Biochemist: This site on the mycobacterial PknH-like extracellular domain-containing protein mixes nonpolar helix and strand surfaces with loops bearing acidic groups. How does an antibody cover the greasy parts without stranding polar groups away from water?

The target sequence is: MAPINEITNTVAVYPDATAARGALNQLNATLDQCVSLHHTGYDFVLNKPDTQTLKLSSDGWIHLYTVKSSVLVSVGVLGIEPTEQVADRVLQTVTDRIK

The starting antibody Fv is: VH: QVQLVQSGAEVKKPGASVKVSCKGSGYNFKDLKIHWVRQAPGQRLEWIGEIRPRSGETKYNQKFKGRVTLTVDISASTAYMELSSLRSEDTAVYYCARIASFPGRVPSLDIWGQGTLVTVSS VL: DVVMTQSPLSLPVTPGEPASISCRSSQSLLNLFGLTHLNWYLQKPGQSPQLLIYGVSNRFSGVPDRFSGSGSGTDFTLKISRVEAEDVGVYYCMQSLTLPYTFGQGTKVEIK

Structural biologist: We can compare mutants with the best design so far, which I call the reference. All structures and binding effects here are computed, so they are plausible guesses and not measurements. H: and L: mark the antibody's heavy and light chains, and unprefixed residues belong to the target. Numbering is sequential along each chain.

Biochemist: What does H:Asp31Thr, in CDR-H1, do?

Structural biologist: Predicted binding is about the same, so the starting design remains the reference. Threonine rests against Gly60 just as aspartate does. The neighbouring H:Lys30 loses its salt bridge to Glu81 with no evident net cost.

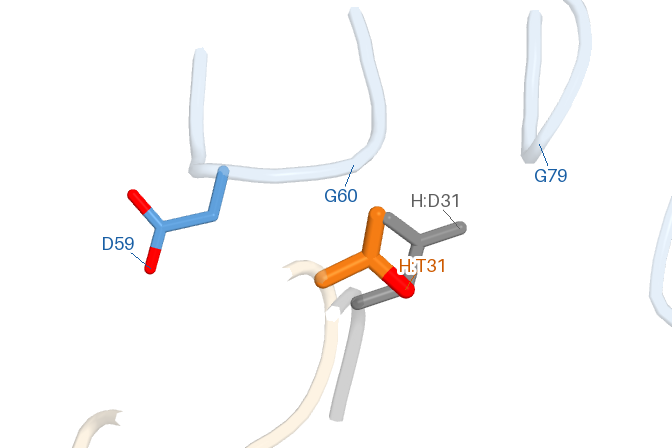
H:Asp31Thr near Asp59, Gly60 and Gly79, with the old side chain gray, the new one orange and target residues blue. Only one of the repeated predictions is pictured each time, with dashes for its possible hydrogen bonds; the discussion ignores those that don't recur across predictions.

Biochemist: And L:Leu32Tyr, in CDR-L1?

Structural biologist: Predicted affinity falls, and leucine stays. It lies against Gln33, Cys34 and Leu37 on a target helix. Tyrosine may be too bulky there, but its placement is too uncertain to support a firm explanation.

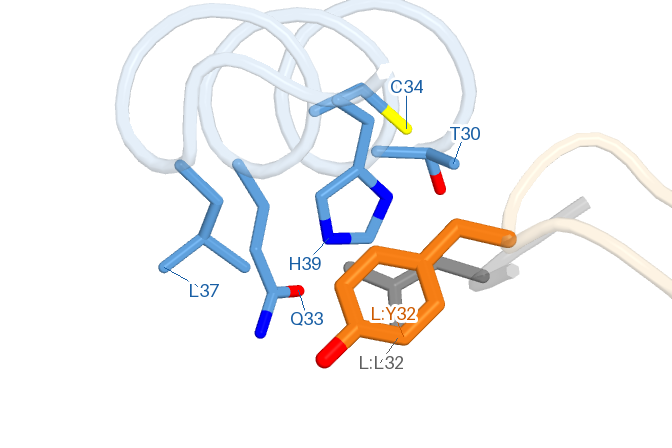
L:Leu32Tyr beside Gln33, Cys34 and Leu37.

Biochemist: What about its neighbour, with L:Phe33Met?

Structural biologist: Computed binding goes up, making this the reference. Methionine keeps the ring's contacts with Leu27, Thr30, Leu31 and Tyr42, though not Cys34. A flexible nonpolar chain may fit this patch more comfortably than a rigid ring. Elsewhere, H:Arg52 gains a hydrogen bond to the Asp43 backbone, H:Arg98 meets Ile4 and H:Pro103 meets Leu56, so the benefit may extend beyond the patch.

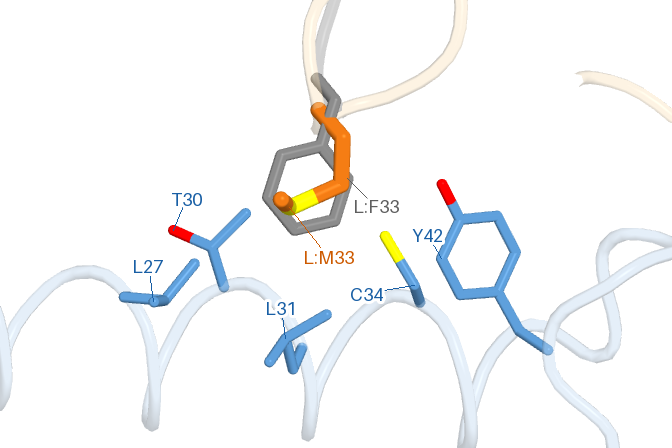
L:Phe33Met among Leu27, Thr30, Leu31, Cys34 and Tyr42.

Biochemist: Back in CDR-H1, how does H:Leu32Tyr fare?

Structural biologist: The modelled interaction gets stronger, and the mutation is carried forward. Leucine only grazes Ile4, whereas tyrosine hydrogen-bonds to the backbone of Pro3, near the target's N-terminus. Other contacts shift too: H:Val2 replaces H:Arg98 against Ile4, and H:Arg52 gains a hydrogen bond to Ser58.

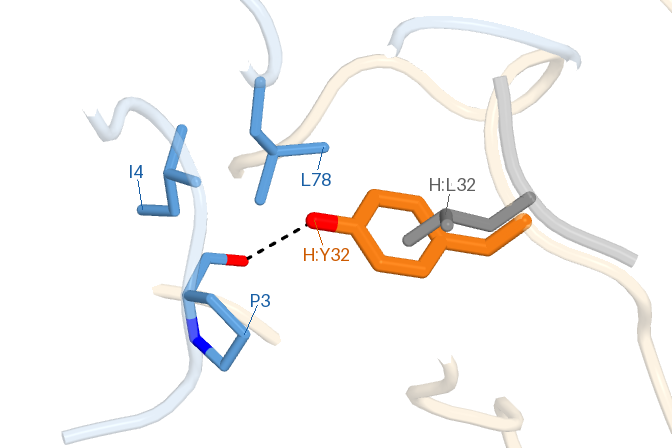
H:Leu32Tyr with Pro3, Ile4 and Leu78.

Biochemist: What if that position changes again, with H:Tyr32Pro?

Structural biologist: Predicted affinity is essentially unchanged, and the reference keeps tyrosine. Proline loses the hydrogen bond to Pro3 and has no lasting contact with the target. That bond is therefore unlikely to be the whole reason for tyrosine's advantage. Perhaps leaving leucine behind helps the loop settle, but the contacts cannot tell us.

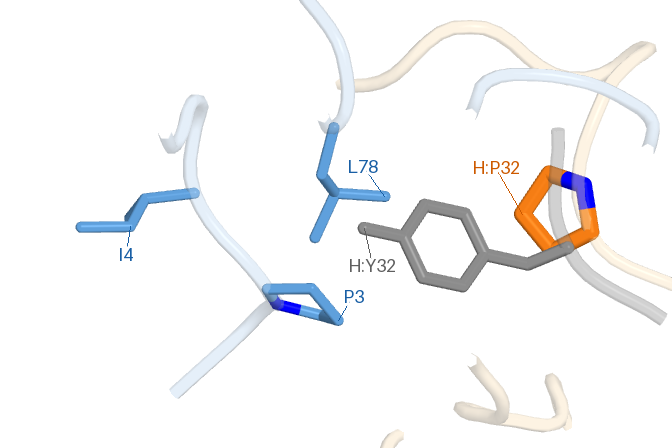
H:Tyr32Pro with Pro3, Ile4 and Leu78.

Biochemist: What happens with L:Leu99Val, in CDR-L3?

Structural biologist: Computed binding holds about level, so leucine remains. Leucine sits against Thr40, which the shorter valine scarcely reaches. The backbone hydrogen bond from L:Ser96 to Thr40 also goes, while L:Met33 picks up Cys34. These changes may offset one another.

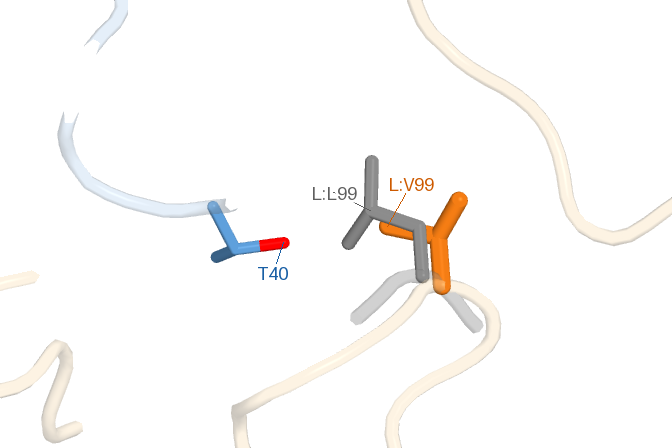
L:Leu99Val next to Thr40.

Biochemist: And H:Ile111Thr, in CDR-H3?

Structural biologist: There is no real change in predicted binding, and the reference stands. Isoleucine leans on Ala2, while the smaller, more polar threonine only brushes it. H:Val2 comes into contact with Ala2, possibly making up the difference.

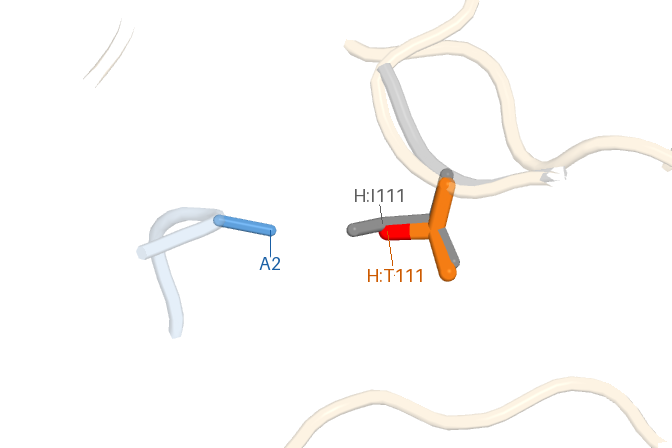
H:Ile111Thr next to Ala2.

Biochemist: In the same loop, what comes of H:Ser101Arg?

Structural biologist: Predicted binding is weaker, so serine stays. Serine makes only glancing contact with Gly41 and Trp61. Arginine forms a salt bridge with Asp43 and a hydrogen bond to Ser58, but H:Arg52 loses its own bond to Ser58, H:Asp31 ends up near the like-charged Glu81, and L:Leu32 leaves Gln33. The arginine may be competing for partners that are already served, disturbing the fit as it does so.

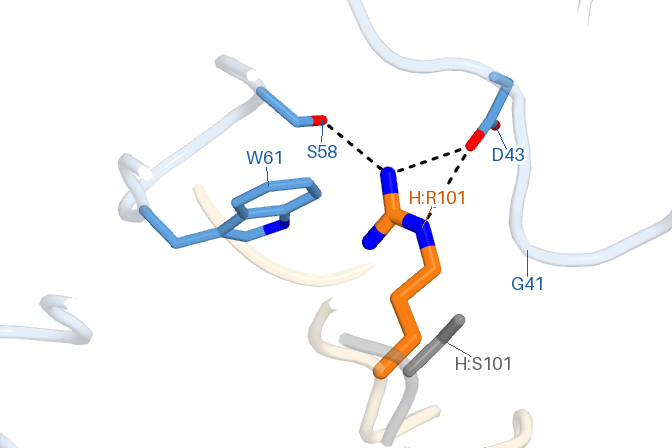
H:Ser101Arg among Gly41, Asp43, Ser58 and Trp61.

Biochemist: One position earlier, what does H:Ala100Phe do?

Structural biologist: Predicted affinity rises, and this mutant becomes the reference. Alanine has no consistent contact, while phenylalanine reaches Pro3 and Leu78. Covering those nonpolar surfaces apparently outweighs the losses, which include the H:Tyr32 hydrogen bond to Pro3 and the H:Arg52 salt bridge to Asp43.

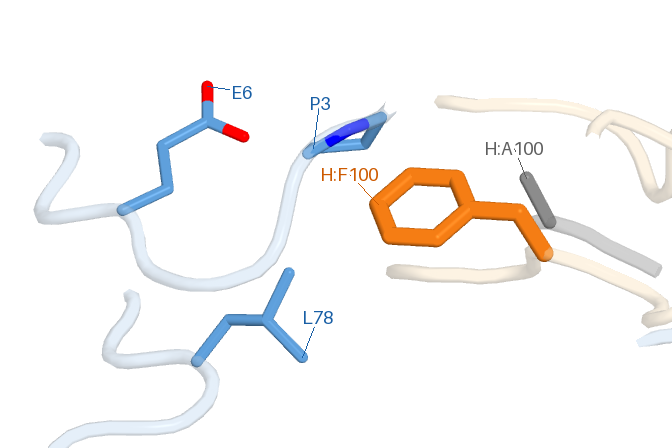
H:Ala100Phe with Pro3, Glu6 and Leu78.

Biochemist: And the adjacent H:Ile99Phe?

Structural biologist: Predicted binding is stronger, so this phenylalanine joins the reference too. Isoleucine makes no stable contact with the target, and the ring merely skims Gly41, while H:Val2 gains contact with Ala2. That hardly explains the result. The ring might support the shape of CDR-H3, but that is conjecture.

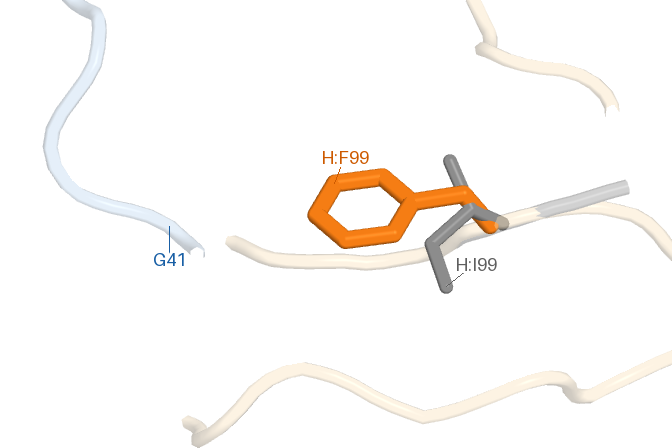
H:Ile99Phe near Gly41.

Biochemist: How about H:Asp110Met, toward the other end of CDR-H3?

Structural biologist: Computed binding goes down, and aspartate is retained. Methionine lies against Ala2 and Pro3, which aspartate only just reaches, so closer contact is not enough. H:Val2 shifts from Ala2 to Ile4, and H:Glu50 comes near Asp43. Repulsion between those acids may contribute, or the aspartate may help organize the base of its loop.

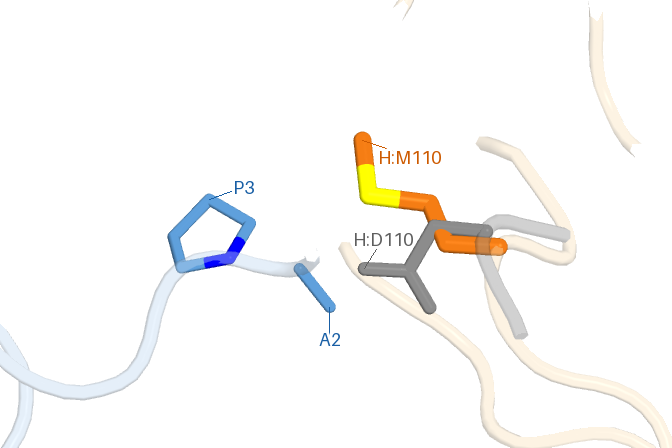
H:Asp110Met beside Ala2 and Pro3.

Biochemist: What is the effect of H:Phe100Leu?

Structural biologist: The modelled interaction gets weaker, so phenylalanine stays. Leucine contacts Ile4 instead of Pro3 and Leu78. H:Arg98 loses its hydrogen bond to the Pro3 backbone, and H:Ile111 and L:Phe60 come away from Ala2. With both alanine and leucine faring worse, the ring's reach and shape seem to matter beyond simple hydrophobicity.

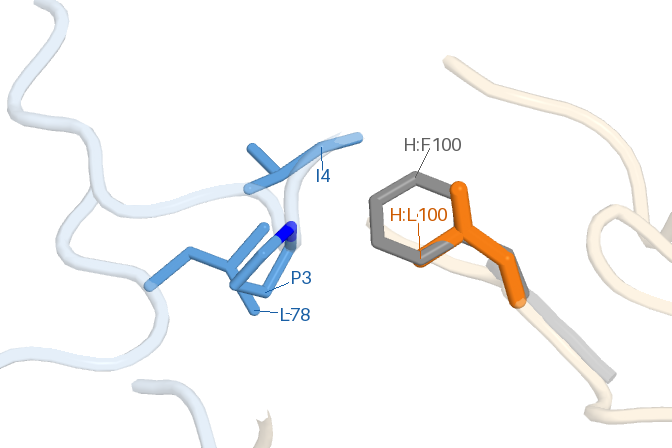
H:Phe100Leu with Pro3, Ile4 and Leu78.

Biochemist: And H:Phe102Ala, also in CDR-H3?

Structural biologist: Predicted affinity falls, and the mutation is dropped. Phenylalanine covers a strand surface formed by Trp61, Gly76, Val77 and Leu78. Alanine keeps only a faint touch on Trp61, presumably leaving that nonpolar patch poorly covered. H:Phe100 and H:Arg98 also lose hold of Pro3, suggesting that the ring helps position its neighbours.

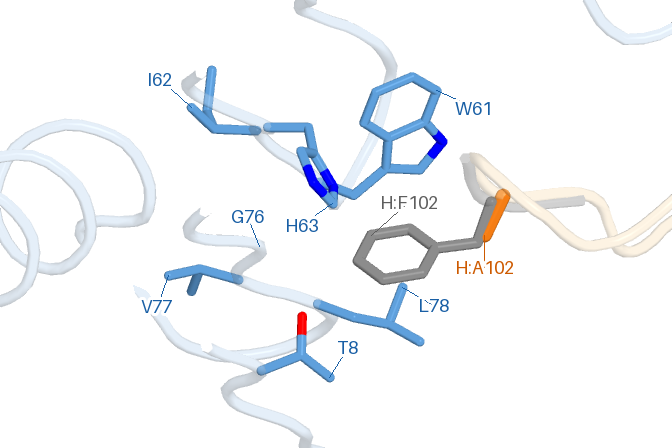
H:Phe102Ala facing Trp61, Gly76, Val77 and Leu78.

Biochemist: In CDR-H2, what does H:Arg52Ala do?

Structural biologist: Computed binding goes down, so arginine is kept. In the current reference it forms salt bridges with Asp59 and, once again, Asp43. Alanine engages neither, and H:Glu50 now sits close to Asp43. The positive charge probably both attracts these acidic loops and offsets the antibody's own nearby acid.

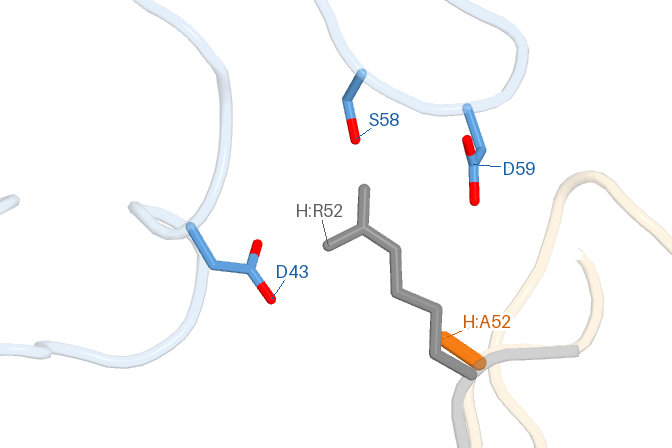
H:Arg52Ala with Asp43, Ser58 and Asp59.

Biochemist: What about H:Pro107Val, in CDR-H3?

Structural biologist: Predicted binding is far weaker, and proline stays. Proline rests on Thr40, whereas valine finds no steady partner. Contacts from H:Val2 and H:Ile111 to Ala2 disappear, as does the H:Arg98 hydrogen bond to Pro3, and H:Glu50 approaches Asp43. New hydrogen bonds from H:Arg52 do not compensate. Proline restricts backbone rotation, so it may hold the loop in a shape that other contacts depend on.

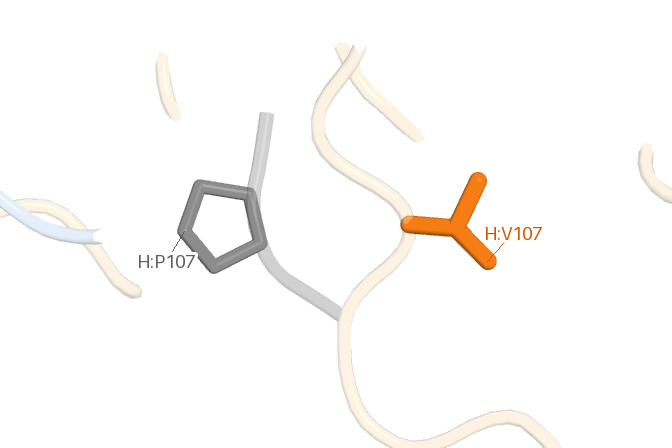
H:Pro107Val, with the old binder laid onto the new pose and no target residue close enough to be drawn.

Biochemist: Which design comes out best overall?

Structural biologist: The one combining L:Phe33Met, H:Leu32Tyr, H:Ala100Phe and H:Ile99Phe. Its predicted binding is far stronger than the starting design's, and its interface is modelled with confidence.

Its sequence is: VH: QVQLVQSGAEVKKPGASVKVSCKGSGYNFKDYKIHWVRQAPGQRLEWIGEIRPRSGETKYNQKFKGRVTLTVDISASTAYMELSSLRSEDTAVYYCARFFSFPGRVPSLDIWGQGTLVTVSS VL: DVVMTQSPLSLPVTPGEPASISCRSSQSLLNLMGLTHLNWYLQKPGQSPQLLIYGVSNRFSGVPDRFSGSGSGTDFTLKISRVEAEDVGVYYCMQSLTLPYTFGQGTKVEIK

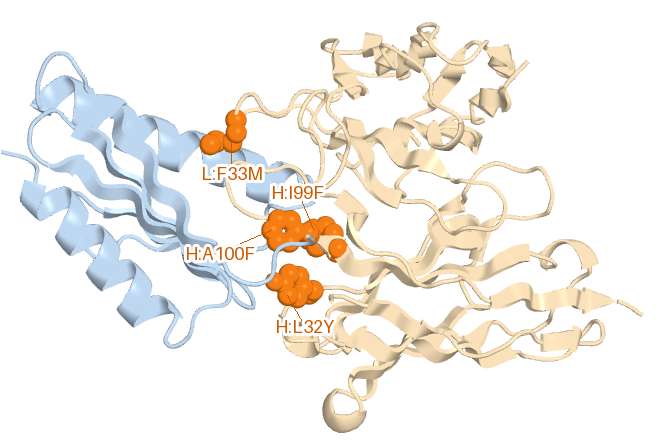
The whole final complex, with the target pale blue, the binder pale orange and side chains that differ from the start as orange spheres.

Biochemist: So what does this target want from a binder?

Structural biologist: The predictions favor aromatic rings in CDR-H3, with H:Phe100 spanning Pro3 and Leu78 and H:Phe102 covering the strands around Trp61. They strongly favor H:Pro107 by Thr40, and prefer the positive H:Arg52 facing Asp43 and Asp59. Against the helix, they favor the nonaromatic, nonpolar L:Leu32 and L:Met33. For less clear reasons, phenylalanine does better than isoleucine at H:99, and tyrosine or proline suits H:32. Positions H:31, H:111 and L:99 tolerate the substitutions tried.

They argue against shrinking the rings at H:100 and H:102, replacing H:Pro107, putting aromatics at L:32 or L:33, or removing the positive charge beside the acidic loops. Arginine at H:101 and methionine at H:110 are also disfavored despite their added contacts, so a new contact has to be judged together with what shifts around it.